Student: What surface of the target does this binder cover?

Tutor: A largely hydrophobic patch where a strand edge and its loops meet neighbouring helices. The target is an AfsR/SARP family transcriptional regulator from an unclassified Streptomyces, possibly just one domain, and the binder is a nanobody. Every structure and outcome here comes from prediction, not experiment.

Student: These are the sequences, numbered sequentially rather than by an antibody scheme.

Target: MLGPVRVLGADGQEVPLGPPQQRAVLAVLLLQEGCSISYDALVDAVWDSQPPRYVRNVVQKRVSGLRRFLGDAVDLTRAGGGLRLTA

Starting nanobody: QVQLVESVGGLVQPGDSLRLSCAASGPYFDTLALAWFRQVPGKEREFVSHITTDGSTNYADSVEGRFTISRDSAKRTVYLQMNTLAPEDTAAYYCAAAVPFRYRGGLAFAYISWGQGTLVTVSS

Predicted structure:
């Protein structure tokens, strides 16, 4: 389970990558880079015991947002019943 | 869950040195970049220094030449050696851990964990 996630450049300046939940999804995927993480594990890491209704749709929306901000620098794919980020 | 615990800070005089340490527990230590930030009341938390897993370091201009960051993987600890301390270095110092990644041709850092902070006071 993660606390609040900030994304900063090397000099400590904010990097705009969307709302807090989107930054949290990114952090979880980065910790597992190159490996698949199940949707249940991702949900537990980001929302703990308080997932929103329709959480899988929320995850899809956050993943879409990450692809938009990150572009070709990363590869976000569905794998093994979950998600994988490769940079 | 990466947990970070800073050493006790202190009250020192101008010109003194002080070393802060931060013990990390939990997974991912070997893949995380480690950093120090500081905050003066009423101001935003500011970057002090970071060290990546390959040992590369970076420092804020205000501390470069006086402060040194280092890490000890066996002890799972990051250090900040602070030399030639001045009253303007008075702040709460925070240890932080981040996942590095490439963003727009450079490195960015997703900070996932922060220590509770430790107060360093340099008397005037």
């Amino acid at each position: 389970m993660l606390g609040p996630v900030r994304v900063l450049g090397a000099d400590g300046q904010e990097v705009p990558l969307g709302p807090p939940q989107q930054r949290a999804v990114l952090a979880v995927l980065l910790l597992q880079e190159g490996c698949s993480i199940s949707y249940d594990a991702l949900v537990d890491a980001v929302w703990d015991s308080q997932p929103p209704r329709y959480v899988r749709n929320v995850v899809q929306k956050r993943v879409s947002g990450l692809r938009r901000f990150l572009g070709d620098a990363v590869d976000l794919t569905r794998a093994g019943g979950g998600l994988r980020l490769t940079a | 869950q990466v947990q970070l615990v800073e050493s006790v800070g202190g009250l020192v005089q101008p010109g003194d040195s002080l070393r802060l340490s931060c013990a990390a527990s939990g997974p991912y230590f070997d893949t995380l970049a480690l950093a120090w930030f500081r905050q003066v009341p009423g101001k935003e938390r500011e970057f002090v220094s970071h060290i990546t897993t390959d040992g590369s370091t970076n420092y804020a201009d205000s501390v470069e030449g006086r402060f040194t960051i280092s890490r000890d993987s066996a002890k799972r600890t990051v250090y900040l050696q602070m030399n030639t301390l001045a009253p303007e270095d008075t702040a709460a110092y925070y240890c932080a851990a981040a996942v590095p990644f490439r963003y727009r041709g450079g490195l960015a850092f997703a900070y996932i964990s922060w220590g509770q902070g430790t107060l360093v006071t340099v008397s005037s």

How do they meet?

Tutor: Mostly through the binder's CDR3 loop. Its Phe109 and Tyr111 form backbone hydrogen bonds with target Leu8 and Arg6, while its Val99, Phe101, Tyr103 and Ile112 cover hydrophobic side chains. In CDR1, Tyr28 rests on target Leu31 and hydrogen-bonds to Gln32. Each step swaps binder residues in the best design so far.

Student: Does the Ala108Lys, Ala110Val variant retain less affinity than the starting design?

Tutor: No, it is predicted to hold more, and becomes the best design so far. Both CDR3 alanines only graze the target. Lys108 now lies against target Val15, and Val110 against Val7, Ala27 and Leu30. Larger side chains probably fill spare room, though neither swap can take sole credit.

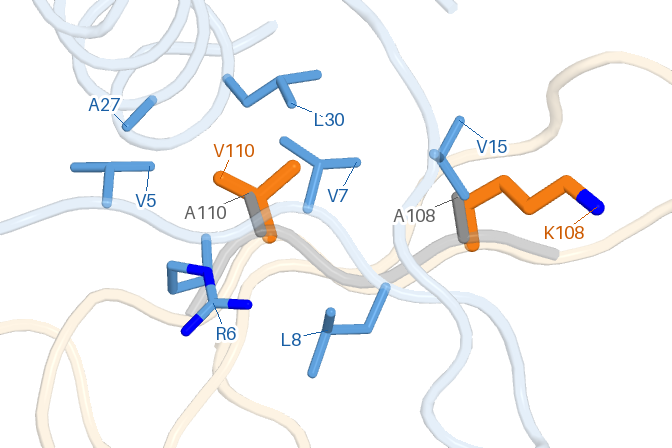
Ala110Val and Ala108Lys near target Val7, Val15, Ala27 and Leu30, with old side chains gray, new ones orange and target residues blue. The close-ups each come from a single predicted structure, whose polar contacts are dashed; the text counts only contacts that most of the models share.

Student: True or false: Val99Ile with Lys108Met costs some binding.

Tutor: False; predicted binding is about the same, so the best design so far stands. Ile99 keeps valine's contacts with target Leu30 and Leu31. Met108 adds target Val7, but binder Tyr103 slips off Val15 and Leu17, so gains and losses may cancel.

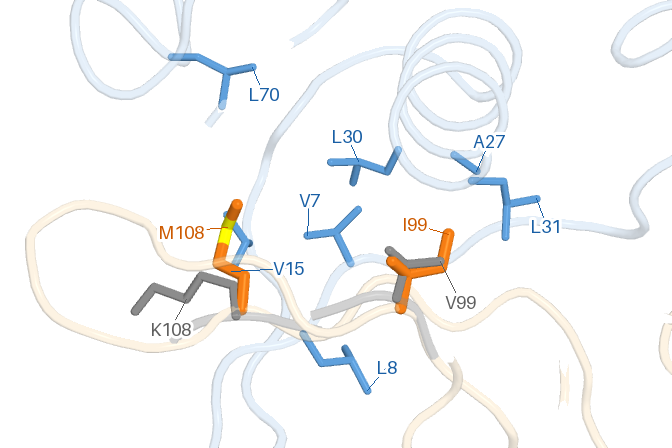
Lys108Met and Val99Ile near target Val7, Val15, Leu30 and Leu31.

Student: Suppose Leu32Phe and Tyr111Trp go in. What happens to binding?

Tutor: It falls sharply in the prediction, with no reliable pose. Binder Leu32, in CDR1, only brushes target Leu31, while Tyr111 pairs with the target strand. Either larger ring might crowd its surroundings, but there are no new contacts to judge by.

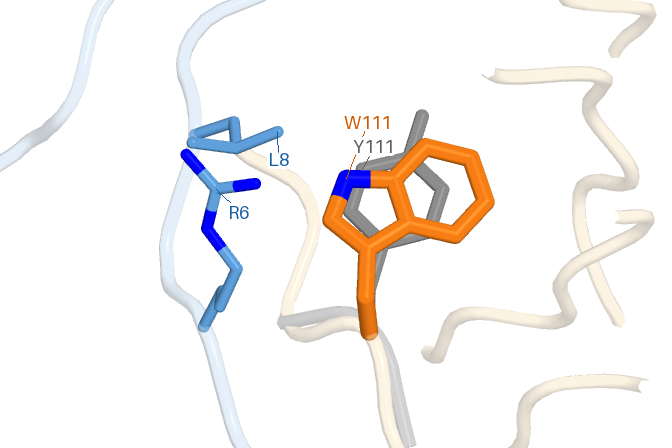
Tyr111Trp near target Arg6 and Leu8.

Student: Do Tyr28His, Val99Leu, Arg102Ser and Leu107Arg reduce affinity?

Tutor: Yes, predicted affinity decreases. His28 and Leu99 keep their predecessors' contacts around target Leu31, Ser102 gives up a faint touch on Ala73, and Arg107 remains peripheral. Binder Ile112 loses Leu31, so poorer coverage of that leucine may contribute.

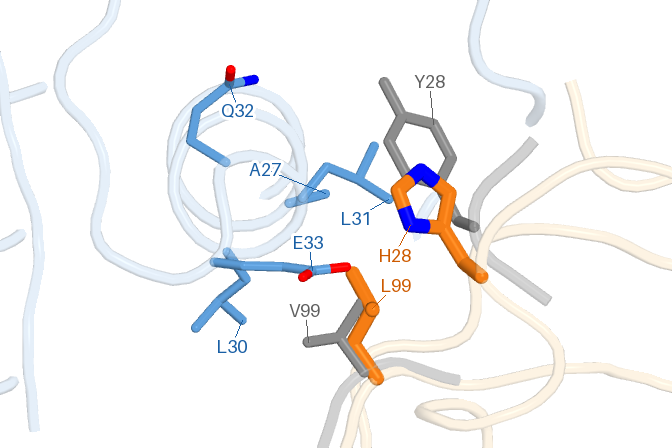
Val99Leu and Tyr28His near target Leu30, Leu31 and Gln32.

Student: Does a variant with Tyr28Phe, Val99Asp, Phe109Trp and Val110Met retain less affinity?

Tutor: Yes, far less is predicted, and no dependable pose emerges. Aspartate brings charge to a position facing target Leu30 and Leu31, while Trp109 and Met110 enlarge residues at the strand. Any of these could be responsible.

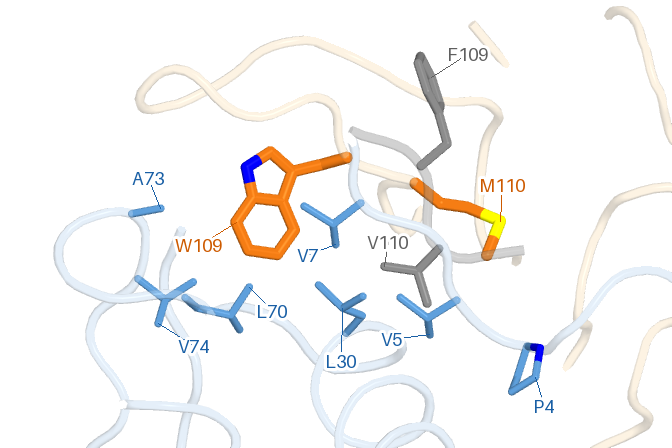
Phe109Trp and Val110Met with target Val7, Leu30 and Leu70.

Student: True or false: Tyr28Phe with Val110Ile costs binding.

Tutor: True, the model loses binding. Phe28 still covers target Leu31, and Ile110 adds Leu26 to valine's contacts, so the contacts don't explain it. The missing hydroxyl or a tight fit for isoleucine might matter.

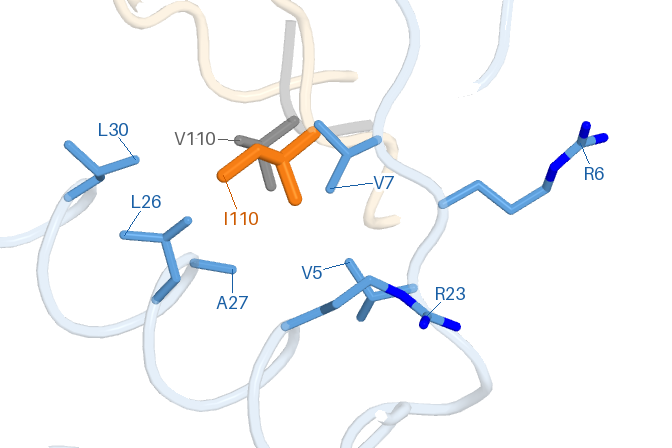
Val110Ile near target Val7, Leu26, Ala27 and Leu30.

Student: What happens with Lys108Arg and Phe109Ile?

Tutor: Predicted binding drops steeply, leaving no trustworthy pose. Arginine keeps the charge beside target Val15. Isoleucine is the bigger change, replacing the flat ring on target Ala10 with a branched chain, so I suspect it more.

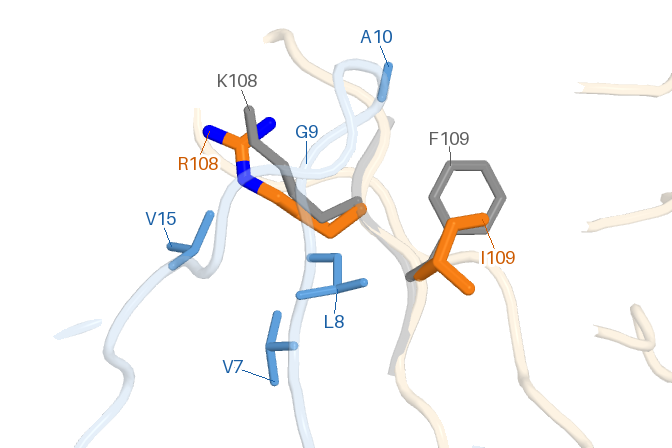
Phe109Ile and Lys108Arg near target Leu8, Ala10 and Val15.

Student: Do Leu32Val and Ile112Gly reduce affinity?

Tutor: Yes, computed affinity decreases. Val32 loses leucine's faint contact with target Leu31. Gly112 has no side chain to cover that same residue and merely skims Leu2 through Val5, probably leaving hydrophobic surface exposed.

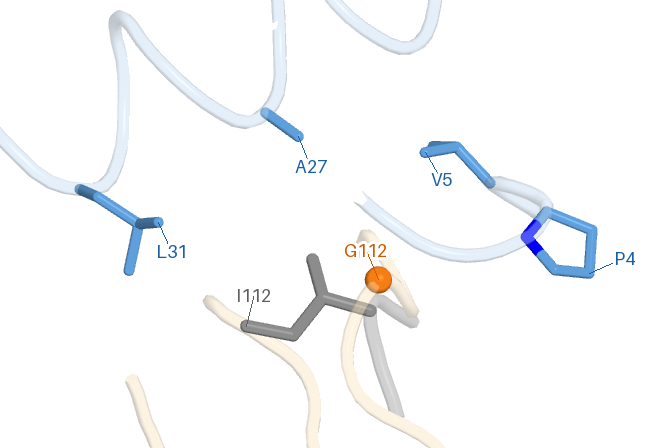
Ile112Gly near target Pro4, Val5, Ala27 and Leu31.

Student: Does a variant with Tyr103Val, Leu107Pro, Lys108Asp and Tyr111Leu retain less affinity?

Tutor: Yes, much less in the prediction. Tyr103 spans target Val15, Leu17, Phe69 and Leu70 and hydrogen-bonds to the Phe69 backbone; valine reaches only Ala73. The loop shifts, with Pro107 on target Val7 and Val15 and Asp108 bonding to the Leu8 and Ala10 backbones. Leu111 keeps the strand pairing. The new contacts apparently cannot make up for the lost ring at 103.

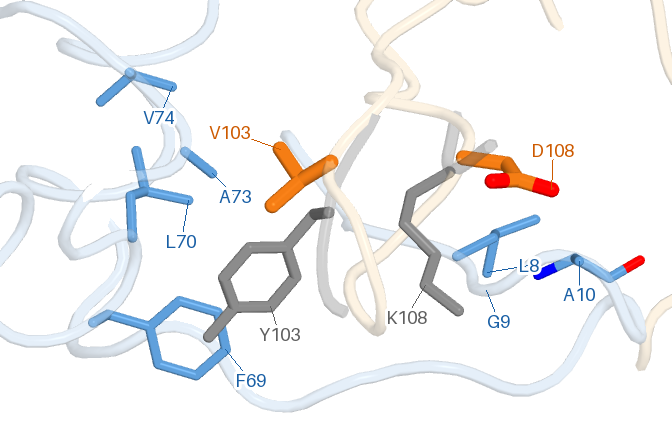
Tyr103Val and Lys108Asp near target Leu8, Ala10, Phe69 and Leu70.

Student: True or false: Tyr28Phe, Arg104Asn, Lys108Leu and Tyr111Phe cost binding.

Tutor: True, predicted binding weakens. Asn104 gains target Ala73, Leu108 adds Val7, and Phe111 stays paired with Arg6. However, Phe28 leaves target Leu31, and binder Phe101 and Tyr103 lose Leu26 and Val15 respectively, which may outweigh the gains.

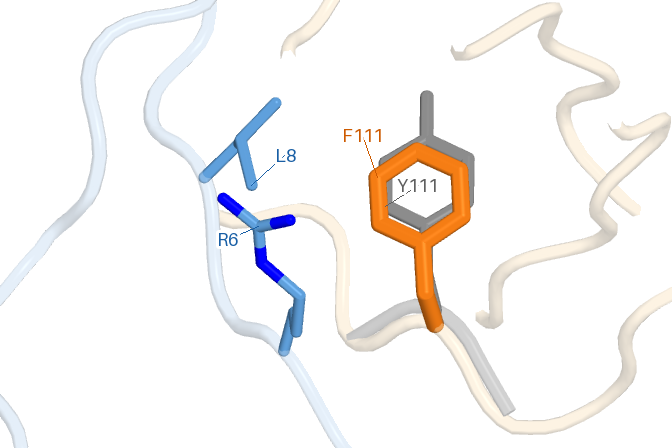
Tyr111Phe beside target Arg6 and Leu8.

Student: Suppose Tyr103Phe, Arg104Leu, Leu107Arg and Ile112Met go in. What happens?

Tutor: Predicted binding increases, making this the best design so far. Met112 keeps target Leu31, adds Leu2 and Ala27, and forms a backbone hydrogen bond with Gly3. Phe103 loses Phe69 but picks up Ala73, while Leu104 and Arg107 hardly engage. Methionine's flexible reach is a plausible cause, though it isn't isolated.

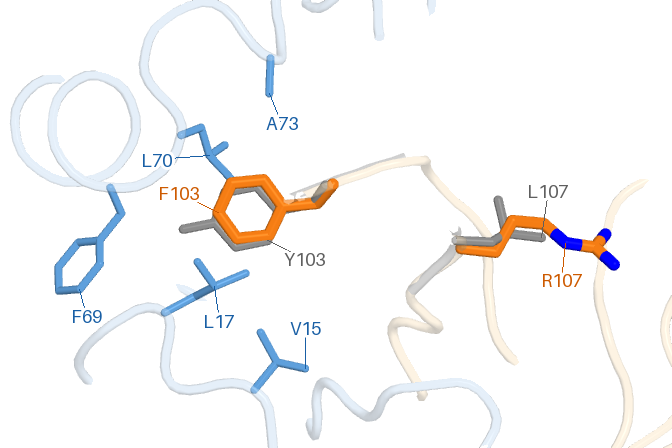
Tyr103Phe and Leu107Arg with target Val15, Leu17, Phe69 and Leu70.

Student: Do Tyr28Leu and Tyr111Phe reduce affinity?

Tutor: Yes, modelled affinity decreases. In the best design so far, Tyr28 covers target Leu31 and hydrogen-bonds to Gln32; leucine only grazes Leu31 and cannot make that bond. Phe111 keeps tyrosine's contacts, which points toward position 28.

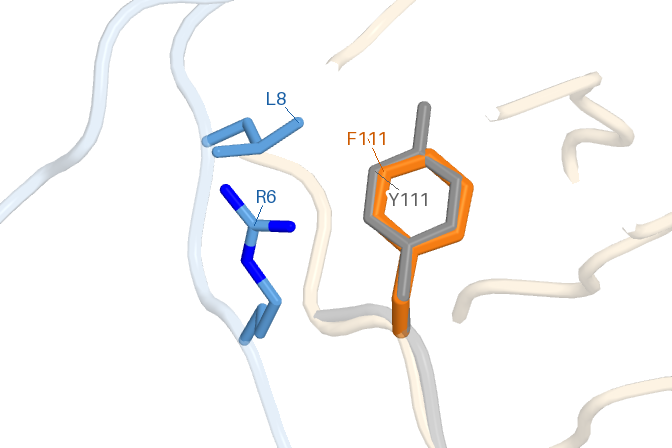
Tyr111Phe next to target Arg6 and Leu8.

Student: Does the Tyr28Val, Tyr111Phe variant retain less affinity?

Tutor: Yes, far less is predicted. Phe111 again holds target Arg6 and Leu8, but Val28 has no lasting contact. Only position 28 differs from the previous step, so the shorter side chain seems to deepen the loss.

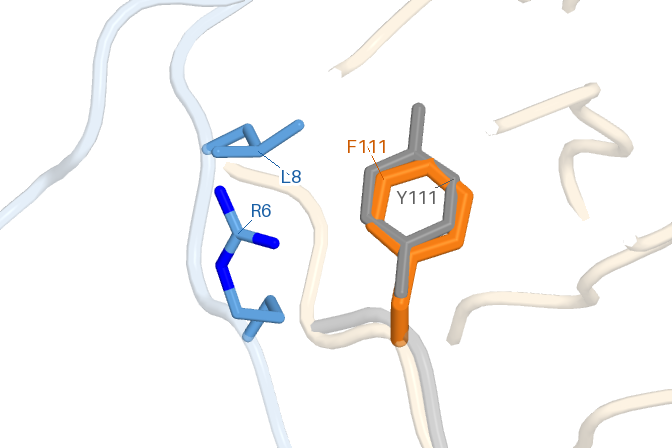
Tyr111Phe with target Arg6 and Leu8.

Student: True or false: Asn58Gly with Phe103Tyr costs binding.

Tutor: False; it gains predicted binding and becomes the best design so far. Tyr103 regains target Phe69 and the hydrogen bond to its backbone, keeping phenylalanine's other contacts. Gly58, in CDR2, gives up target Ala10, and binder Gln1 now meets target Met1. The restored hydroxyl probably helps, although glycine may too.

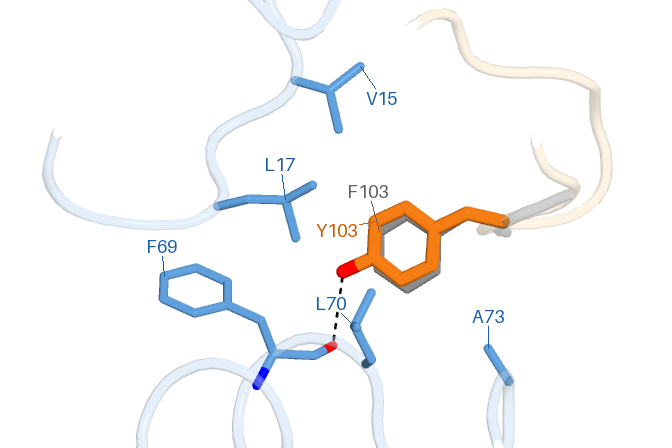
Phe103Tyr near target Val15, Leu17, Phe69, Leu70 and Ala73.

Student: What happens with Val110Ile and Ser113Asn?

Tutor: Predicted binding decreases greatly. Ile110 trades target Leu30 for Leu26, and binder Phe101 loses Leu70. Asn113 just brushes target Leu2, where serine had no stable contact. Both variants with Ile110 fare worse, suggesting that the pocket suits valine's size.

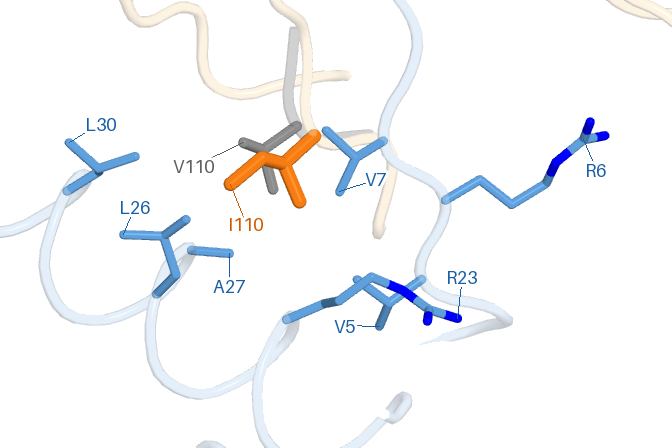
Val110Ile among target Val7, Leu26, Ala27 and Leu30.

Student: Do Tyr28His, Tyr103Asp, Phe109Trp and Tyr111Trp reduce affinity?

Tutor: Yes, predicted affinity falls heavily, with no credible pose. Asp103 puts charge where a ring covers target Val15, Leu17 and Leu70. His28 alters the Gln32 partner, and the tryptophans add bulk at the strand. Their effects can't be separated.

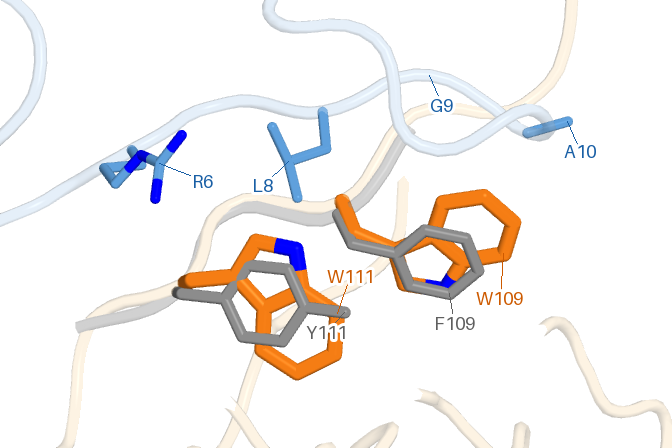
Phe109Trp and Tyr111Trp near target Arg6, Leu8, Gly9 and Ala10.

Student: Does the Phe109His, Tyr111Phe variant retain less affinity?

Tutor: Yes, far less by prediction, and the pose is unresolved. Other Phe111 variants keep a pose, so suspicion falls on His109, a smaller, more polar ring replacing the one against target Gly9 and Ala10.

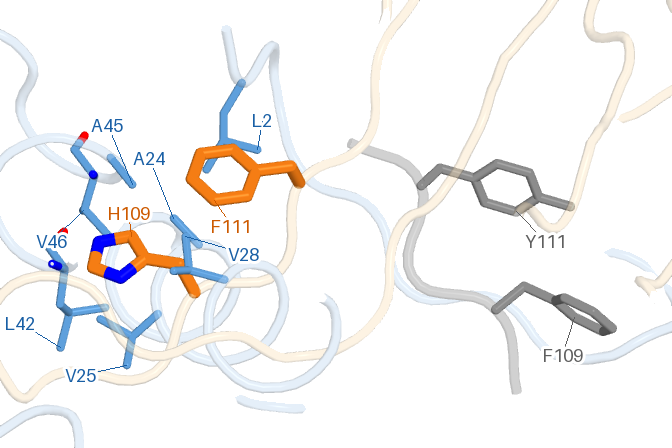
Phe109His and Tyr111Phe, with the variant laid onto the earlier design's pose, and target Leu2, Ala24, Val25, Val28 and Leu42.

Student: True or false: Phe109Lys with Tyr111Ile costs binding.

Tutor: True, the predicted loss is large, and no convincing pose remains. Both rings along the target strand disappear, and one gives way to a charge. Backbone hydrogen bonds probably need suitable side chains to hold them in place.

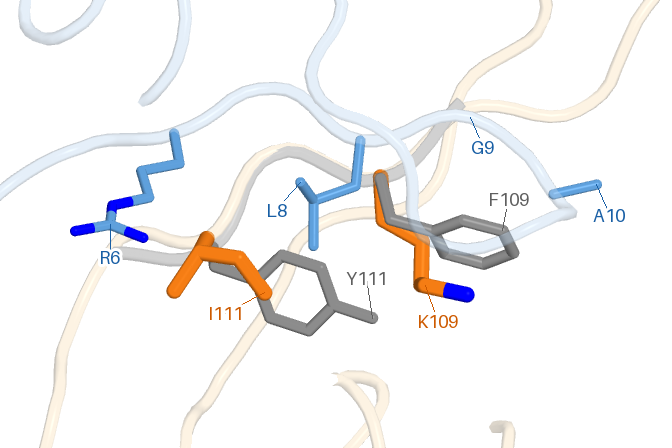
Phe109Lys and Tyr111Ile near target Arg6, Leu8, Gly9 and Ala10.

Student: Suppose Tyr28Phe and Tyr111Phe go in. What happens?

Tutor: Predicted binding decreases. Both rings keep their packing, but Phe28 cannot hydrogen-bond to target Gln32. That is the visible loss, though the hydroxyl at 111 could also count.

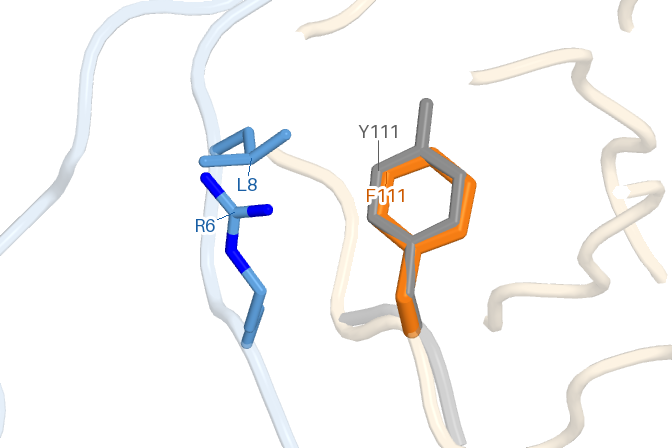
Tyr111Phe alongside target Arg6 and Leu8.

Student: Which design is best overall?

Tutor: The one from the Asn58Gly and Phe103Tyr step. It carries Asn58Gly, Arg104Leu, Leu107Arg, Ala108Lys, Ala110Val and Ile112Met, with 103 back to tyrosine. It is predicted to bind far better than the start, with a confidently modelled interface.

Its sequence: QVQLVESVGGLVQPGDSLRLSCAASGPYFDTLALAWFRQVPGKEREFVSHITTDGSTGYADSVEGRFTISRDSAKRTVYLQMNTLAPEDTAAYYCAAAVPFRYLGGRKFVYMSWGQGTLVTVSS

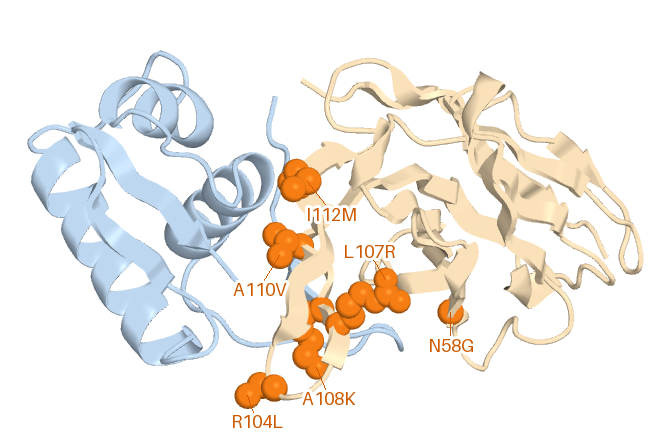
The whole final complex, target pale blue and binder pale orange, with side chains that differ from the start as orange spheres.

Student: So what does this target want from a binder?

Tutor: The predictions favor a CDR3 paired with the target strand through Phe109 and Tyr111, with hydrophobic side chains covering the helices. That means Val110 against target Val7, Ala27 and Leu30, Met112 reaching Leu2 and Leu31, and Val99 and Phe101 on Leu30. Lys108 suits target Val15, though methionine there seems tolerated alongside Ile99. Tyrosines at binder positions 28 and 103 combine packing with hydrogen bonds, to target Gln32 and the Phe69 backbone respectively.

The predictions argue against replacing Phe109, since every such variant loses its pose, and against changing Tyr28 or Tyr111, enlarging Val110, shrinking 103 or 112, or putting aspartate on the hydrophobic patch. Because the swaps come in groups, each single-position preference remains an inference.